# Tuning a minibinder against an MTTase N-terminal domain

The target was the MTTase N-terminal domain of tRNA-2-methylthio-N(6)-dimethylallyladenosine synthase from *Gluconacetobacter diazotrophicus*: RGLHVITWGCQMNVYDSARMTDVLRPLGYHPVDTPDTADMVILNTCHIRDRAAEKVFSELGRLRLVKEARATEGQQTVLAVAGCVAQAEGKEILARAPFVDIVLGPQTYHRLPEMVARAAR

The starting binder had 85 residues: GEEEIAEEIEEILRDEELFKEFIDFMFDYAMEKYGAVFGFNRFRYEALKSGNALEVLREYDPEFVERLRELLREFREELRRKRSQ

Predicted complex (target, then binder):
């Protein structure tokens, strides 16, 4: 299974992305360089104000197209948003981007394997 | 019993405005308690298509189903408070 993590922002997000990758490895996920071949994509970001918020939703729109394209090939893509943006703006993310499967707050990576397994069904 | 809970959750899933209120309520609960939230739109689609929302929910999150009766009570109290303001 492929995992693609898009990391925006600070050093803490880089650490968190590495942690998420580590906790998903036992489920058979390995890093891939593109969302196009990923069975799971995580957008890990912290800043959501003004232009930064628009960039998040623009990227989610691109990821929706990837998810839809893979679906026409019979392939499932789990899409998650993580980082402090998930806690601060998660309601708006779920309302505007209903194709997002998981919103994961900071430092709760132990929940990720269980949530991914349920979402991938 | 479970039949009444199943009807209640299905009512919420069918009504667009009620579903939006439920998602707002569930986000606060799940983020505070678990630090993570499922995007309920896939669940909503599958539950309405199957006609058995409780069984679909049980497959996604059995711990959530165990608490669903209490959560629905709390949700209705929250709606009542909002509408009386």
């Amino acid at each position: 299974r492929g995992l693609h993590v898009i990391t925006w922002g600070c050093q803490m997000n880089v650490y968190d992305s590495a942690r998420m990758t580590d906790v998903l490895r036992p489920l058979g996920y390995h890093p891939v360089d593109t969302p196009d071949t990923a069975d799971m994509v995580i957008l890990n970001t912290c800043h959501i104000r003004d232009r930064a918020a628009e960039k998040v939703f623009s990227e989610l729109g691109r990821l929706r197209l990837v998810k839809e394209a893979r679906a026409t090939e019979g392939q499932q893509t789990v899409l998650a948003v993580a980082g402090c943006v998930a806690q601060a703006e998660g309601k708006e993310i779920l309302a505007r981007a209903p194709f997002v499967d998981i919103v994961l707050g900071p430092q709760t990576y132990h929940r990720l394997p269980e949530m991914v397994a349920r979402a991938a069904r | 019993g479970e039949e009444e809970i199943a009807e209640e959750i299905e009512e919420i899933l069918r009504d667009e405005e009620l579903f939006k209120e439920f998602i707002d309520f569930m986000f606060d609960y799940a983020m505070e308690k678990y630090g993570a939230v499922f995007g309920f739109n896939r669940f909503r689609y599958e539950a309405l298509k199957s006609g058995n929302a409780l069984e679909v929910l049980r497959e996604y999150d059995p711990e959530f189903v165990e608490r669903l009766r209490e959560l629905l009570r709390e949700f209705r109290e929250e709606l009542r408070r909002k509408r009386s303001q």

The site centred on an exposed stretch of target backbone, Asp101 to Gly105, which paired with binder residues 35 to 39. Around it lay the target's hydrophobic Leu94 and Met115 and its basic Lys91, Arg111, Arg118 and Arg121.

All structures and binding outcomes here came from computation, not experiment. Each design mutated the best binder so far, called the template.

## 1. p.Arg42Asp

Binder Arg42 hydrogen-bonded to the backbone of target Ala119 and Arg121. With p.Arg42Asp, the predicted interaction was essentially undisturbed, and the template stayed. Asp42 still touched Ala119 and bonded to target Gln76, perhaps offsetting the lost bonds.

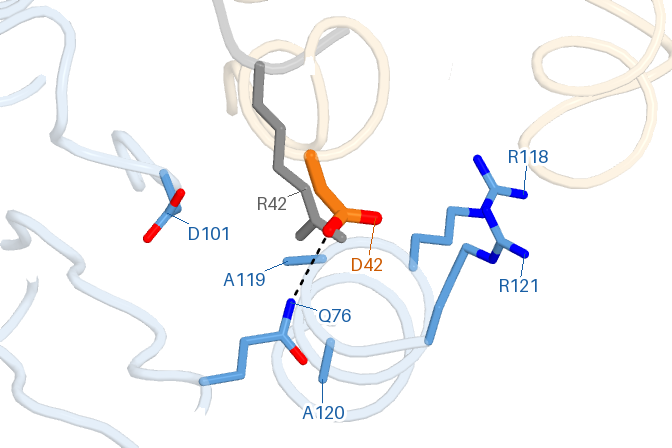
Mutation p.Arg42Asp (old side chain gray, new orange) beside target Gln76, Ala119 and Arg121 (blue). Each close-up shows one of several predicted models, with close polar atoms joined by dashes; the discussion ignores those that don't recur across predictions.

## 2. p.Val37Pro, p.Phe38Glu, p.Arg42Glu

Binder Val37 paired with target Val103, Phe38 rested against target Ile102, Met115 and Arg118, and Arg42 met target Ala119. In predicted binding, the advantage went to the template by a wide margin. No reliable complex emerged. Proline lacks the amide hydrogen used in strand pairing, and glutamate suits a hydrophobic patch poorly, so either could have disrupted the site.

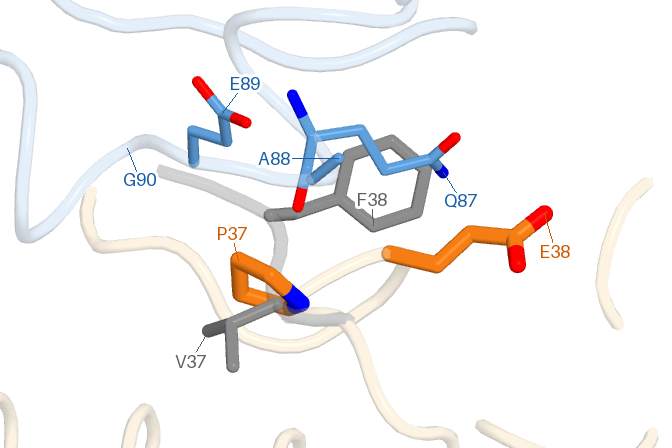
Mutations p.Val37Pro and p.Phe38Glu near target Gln87 to Gly90, with the old binder overlaid on the new pose.

## 3. p.Arg42Glu

Binder Arg42, which bonded to the target's backbone, was now replaced alone. The computed verdict was an improved binder, which became the template. Glu42 touched target Ala119 but lay near the like-charged target Asp101, so the contacts did not explain the gain.

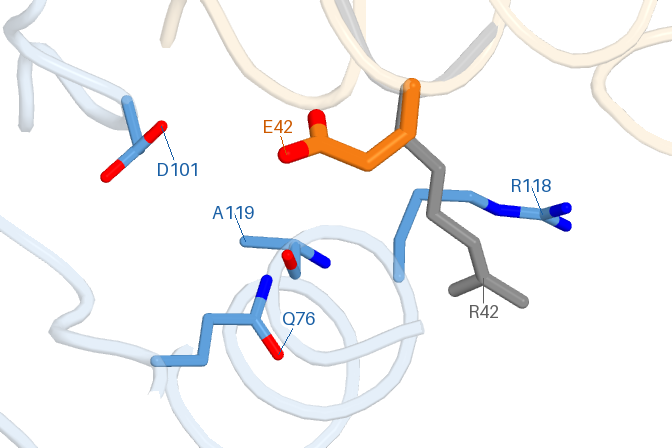
Mutation p.Arg42Glu near target Asp101 and Ala119, with the old binder overlaid on the new pose.

## 4. p.Glu21Asp, p.Tyr34Arg, p.Val37Ser

Binder Glu21 had no lasting target contact, Tyr34 met target Arg111, and Val37 touched target Leu94 and Val103. Predicted binding after these mutations was about the same, and the template stayed. Arg34 still lay against Arg111. Ser37 lost Leu94 but kept the backbone bond to Val103, suggesting that pairing mattered more than valine's side chain.

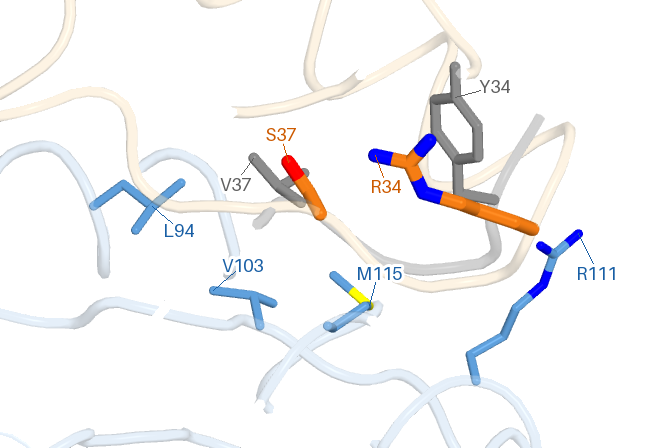
Mutations p.Val37Ser and p.Tyr34Arg with target Leu94, Val103 and Arg111.

## 5. p.Glu42Lys, p.Tyr45Glu, p.Glu66Arg

Binder Glu42 sat by target Asp101 and Ala119, while Tyr45 and Glu66 had no regular target partner. Applied together, the mutations were predicted to be neutral and were not kept. Lys42 removed a likely repulsion and bonded to the Ala119 backbone, but lost packing elsewhere, including binder Phe40 against target Leu94, may have cancelled any benefit.

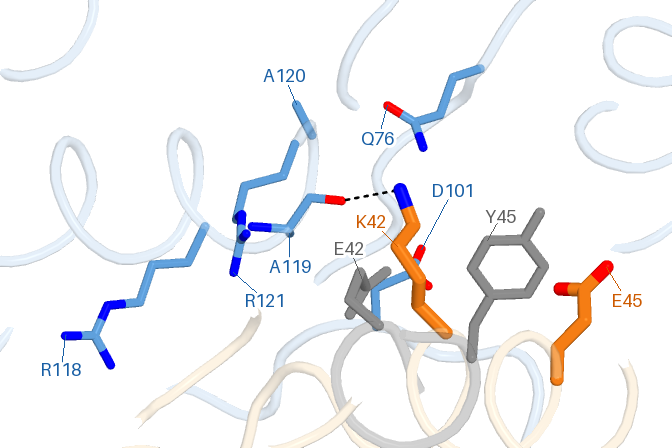
Mutations p.Glu42Lys and p.Tyr45Glu with target Asp101, Ala119 and Arg121.

## 6. p.Tyr34Arg, p.Val37Ser, p.Glu42Lys

Binder Tyr34, Val37 and Glu42 touched target Arg111, Leu94 and Ala119, respectively. Due to the three mutations, the modelled interaction was reinforced, giving a new template. Arg34 stayed against Arg111, Ser37 paired with target Val103, and Lys42 bonded to the Ala119 backbone. Each had appeared in a neutral design, so the gain probably depended on combining them or omitting their earlier companions. Unlike those designs, this one kept binder Phe40 against Leu94.

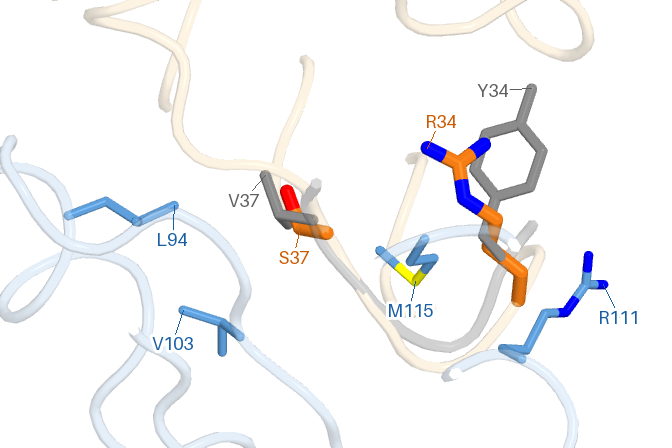
Mutations p.Val37Ser and p.Tyr34Arg beside target Leu94, Val103, Arg111 and Met115.

## 7. p.Arg34Asp, p.Asn41Met

Binder Arg34 lay against target Arg111, and Asn41 against target Pro98. Variant versus template was a predicted tie, so the template stayed. Met41 kept the Pro98 contact. Asp34 formed a salt bridge with Arg111, but binder Glu63 lost its own, so one ion pair may simply have replaced another.

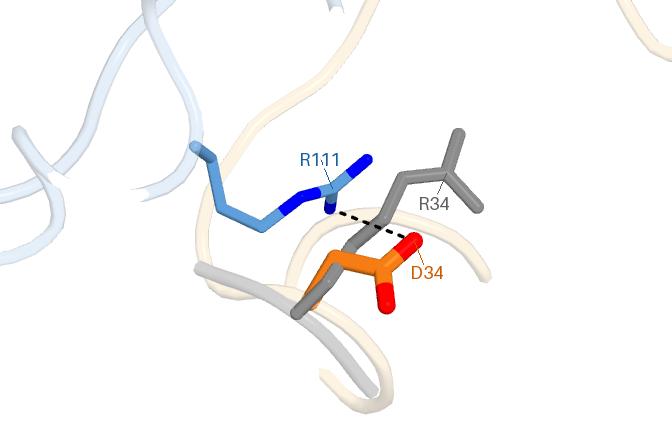
Mutation p.Arg34Asp beside target Arg111.

## 8. p.Ile5Leu, p.Tyr29Trp, p.Asn52Asp

Binder Ile5 and Tyr29, in helices, and Asn52, in a loop, made no persistent target contact. The predicted verdict was an improved binder, and all three mutations were carried forward. The new residues did not engage the target either; an effect on the binder's own fold was possible but unproven.

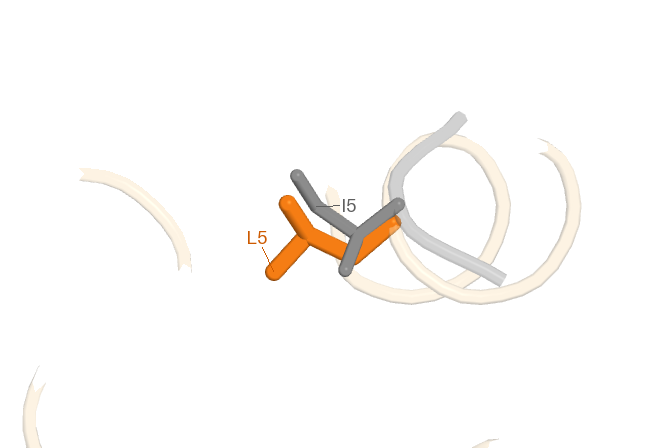
Mutation p.Ile5Leu, with no target residue near enough to draw.

## 9. p.Met31Gln, p.Arg34Thr, p.Ser37Met

Binder Met31 touched target Gln87, Arg34 touched target Arg111, and Ser37 paired with target Val103. Predicted binding after these mutations was far weaker, and they were discarded. The binder could not be placed with confidence. Methionine might have crowded the paired strands, or glutamine and the helix-disfavoring threonine might have unsettled the preceding helix.

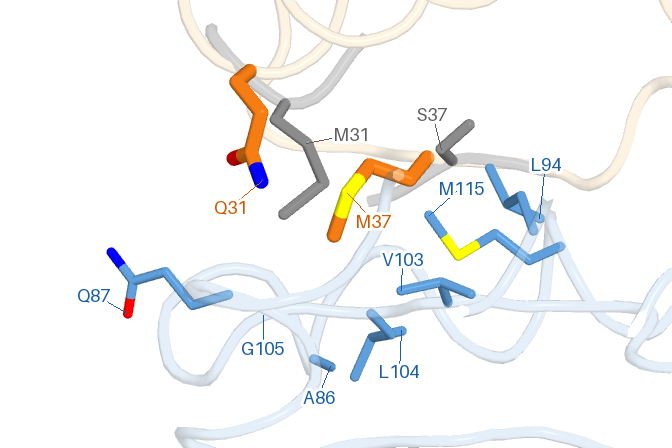
Mutations p.Ser37Met and p.Met31Gln with target Gln87, Leu94 and Val103.

## 10. p.Pro62Glu

Binder Pro62, in the last helix, leaned on target Arg118. Applied to the template, p.Pro62Glu was predicted to be neutral and was not kept. Glu62 found no stable partner despite the nearby arginine, and contacts gained and lost elsewhere apparently balanced.

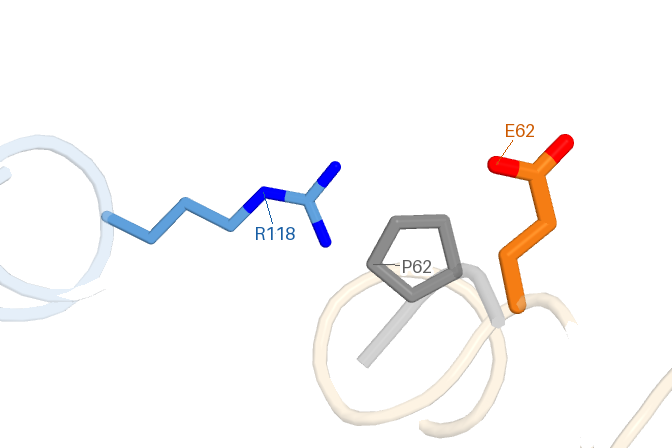
Mutation p.Pro62Glu near target Arg118.

## 11. p.Asp24Glu, p.Asp28Glu, p.Asn41Leu

Binder Asp24 touched target Lys91, Asp28 formed a salt bridge with it, and Asn41 met target Pro98. Due to these mutations, the predicted interaction was undermined, and the template stayed. All those contacts survived, leaving the loss unexplained, although longer, more flexible acids may cost more to hold in place.

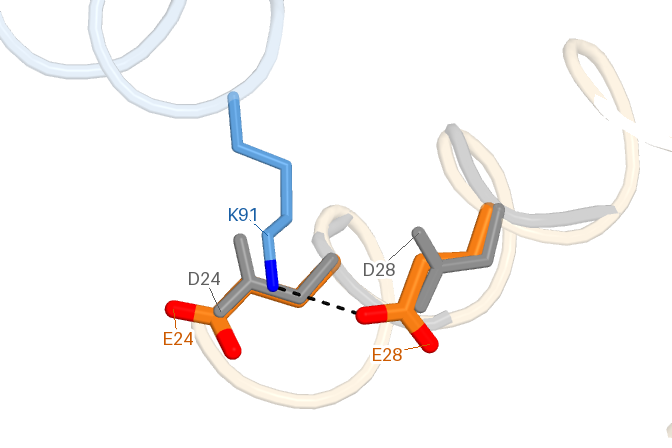
Mutations p.Asp28Glu and p.Asp24Glu around target Lys91.

## 12. p.Ile9Leu, p.Ile23Ser

Binder Ile9 and Ile23, in the first two helices, had no consistent target contact. Against the template, the computed advantage went to the variant, which replaced it. Neither Leu9 nor Ser23 engaged the target, so the benefit was presumably indirect.

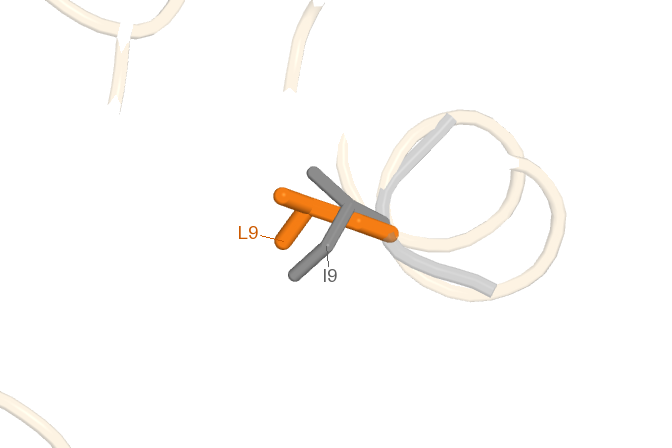
Mutation p.Ile9Leu, with no target residue within drawing range.

## 13. p.Gly39Asn, p.Glu59His, p.Pro62Tyr

Binder Gly39 paired with target Asp101, Glu59 formed a salt bridge with target Arg121, and Pro62 touched target Arg118. Modelled binding afterward was about the same, and the template stayed. Asn39 kept the pairing and added bonds to the backbone of target Pro98 and Val100, while Tyr62 bonded to target Glu114. His59 gave up the salt bridge, which may have offset these additions.

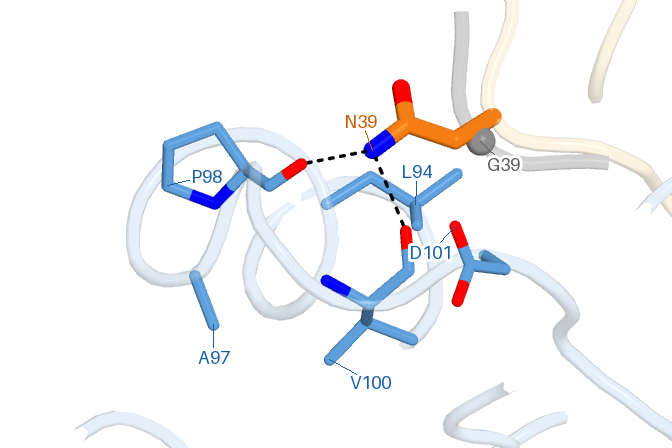
Mutation p.Gly39Asn among target Leu94, Pro98, Val100 and Asp101.

## 14. p.Asp24Glu, p.Arg34Phe, p.Asn41His

Binder Asp24, Arg34 and Asn41 touched target Lys91, Arg111 and Pro98, respectively. Together, the mutations were predicted to be detrimental and were dropped. Those contacts persisted and His41 bonded to the backbone of target Leu94, but binder Lys42 and Glu59 lost hydrogen bonds. As design 11 also combined p.Asp24Glu with replacement of Asn41, both changes were suspect, though neither was isolated.

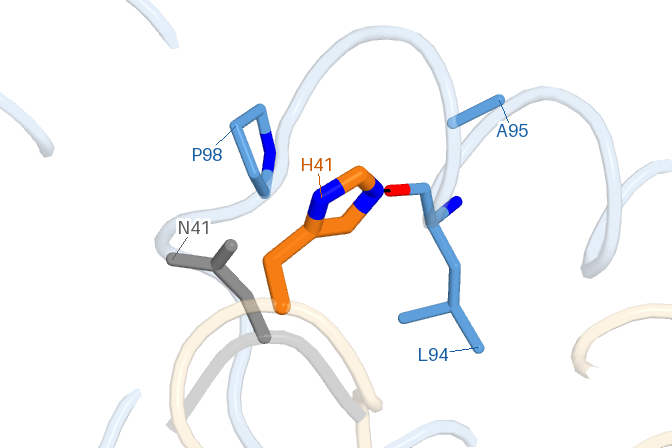
Mutation p.Asn41His beside target Leu94, Ala95 and Pro98.

## 15. p.Glu8Arg, p.Val65Ala, p.Ser84Ala

Binder Glu8, Val65 and Ser84 sat in helices without sustained target contact. The mutations were predicted to be beneficial and entered the template. The replacements made no steady contacts to explain this, but alanine favors helices more than valine or serine does and may have steadied the fold.

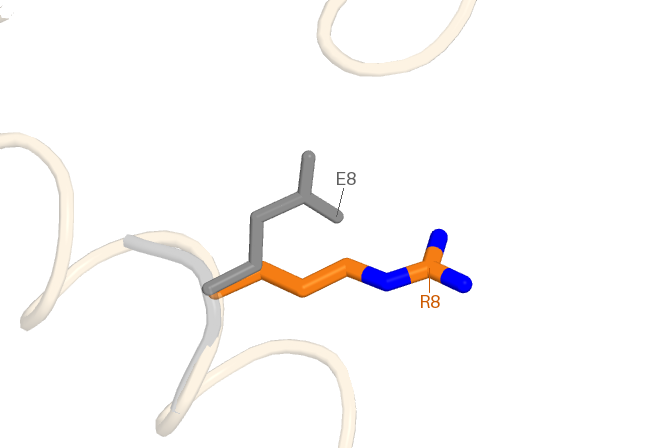
Mutation p.Glu8Arg, with no target residue close enough to show.

## 16. p.Glu7Arg, p.Phe40Tyr, p.Glu66Arg

Binder Phe40 rested on target Leu94, whereas Glu7 and Glu66 had no regular target partner. Due to these mutations, the predicted interaction was slightly reinforced, and they were kept. None of the new residues, including Tyr40, held a target contact, so the small gain had no evident cause.

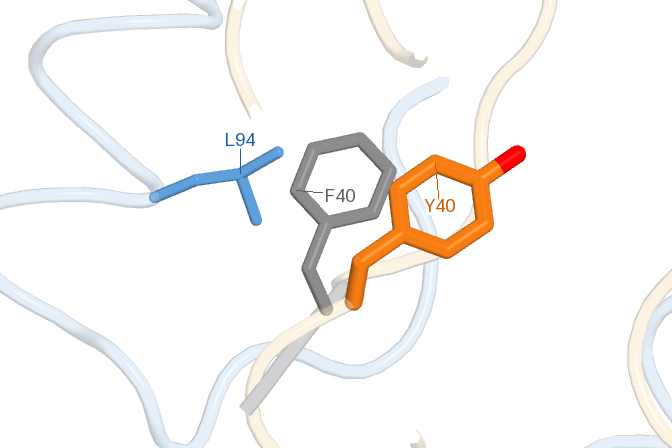
Mutation p.Phe40Tyr near target Leu94.

## The resulting binder and the target's preferences

Design 16 was the best overall, with predicted binding far better than at the start: GEEELARRLEEILRDEELFKEFSDFMFDWAMEKRGASFGYNKFRYEALKSGDALEVLREYDPEFARRLRELLREFREELRRKRAQ

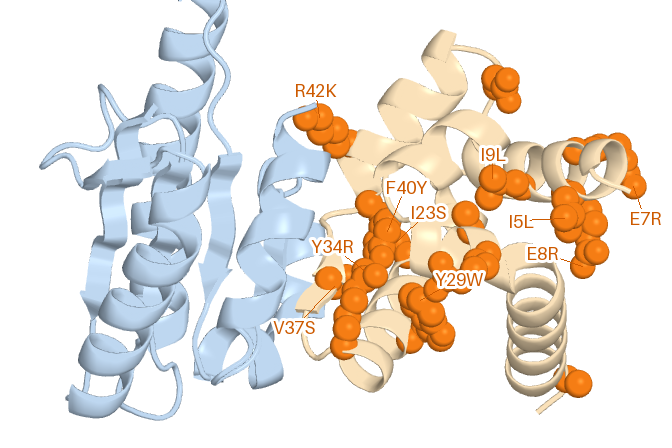
The final complex, with the target pale blue, the binder pale orange and side chains differing from the start as orange spheres.

The predictions favored a binder whose Gly35, Ser37 and Gly39 paired through the backbone with target Gly105, Val103 and Asp101. Hydrophobic side chains flanked this pairing: binder Phe27 on target Leu94 and Val103, Met31 on target Gln87, and Ala36 and Phe38 on target Met115. At the rim, the short acids Asp24 and Asp28 met target Lys91, Asn41 met target Pro98, and Glu46 and Glu59 met target Arg121 and Arg118. Binder position 37 accepted valine or serine, and positions 34 and 42 tolerated either charge.

The predictions disfavored designs with proline or methionine at binder position 37, an acid at 38, glutamine at 31 with threonine at 34, or glutamate at 24 with Asn41 replaced, although each was tried only in combination. Extra polar contacts did not reliably help, whereas several predicted gains came from residues outside the interface.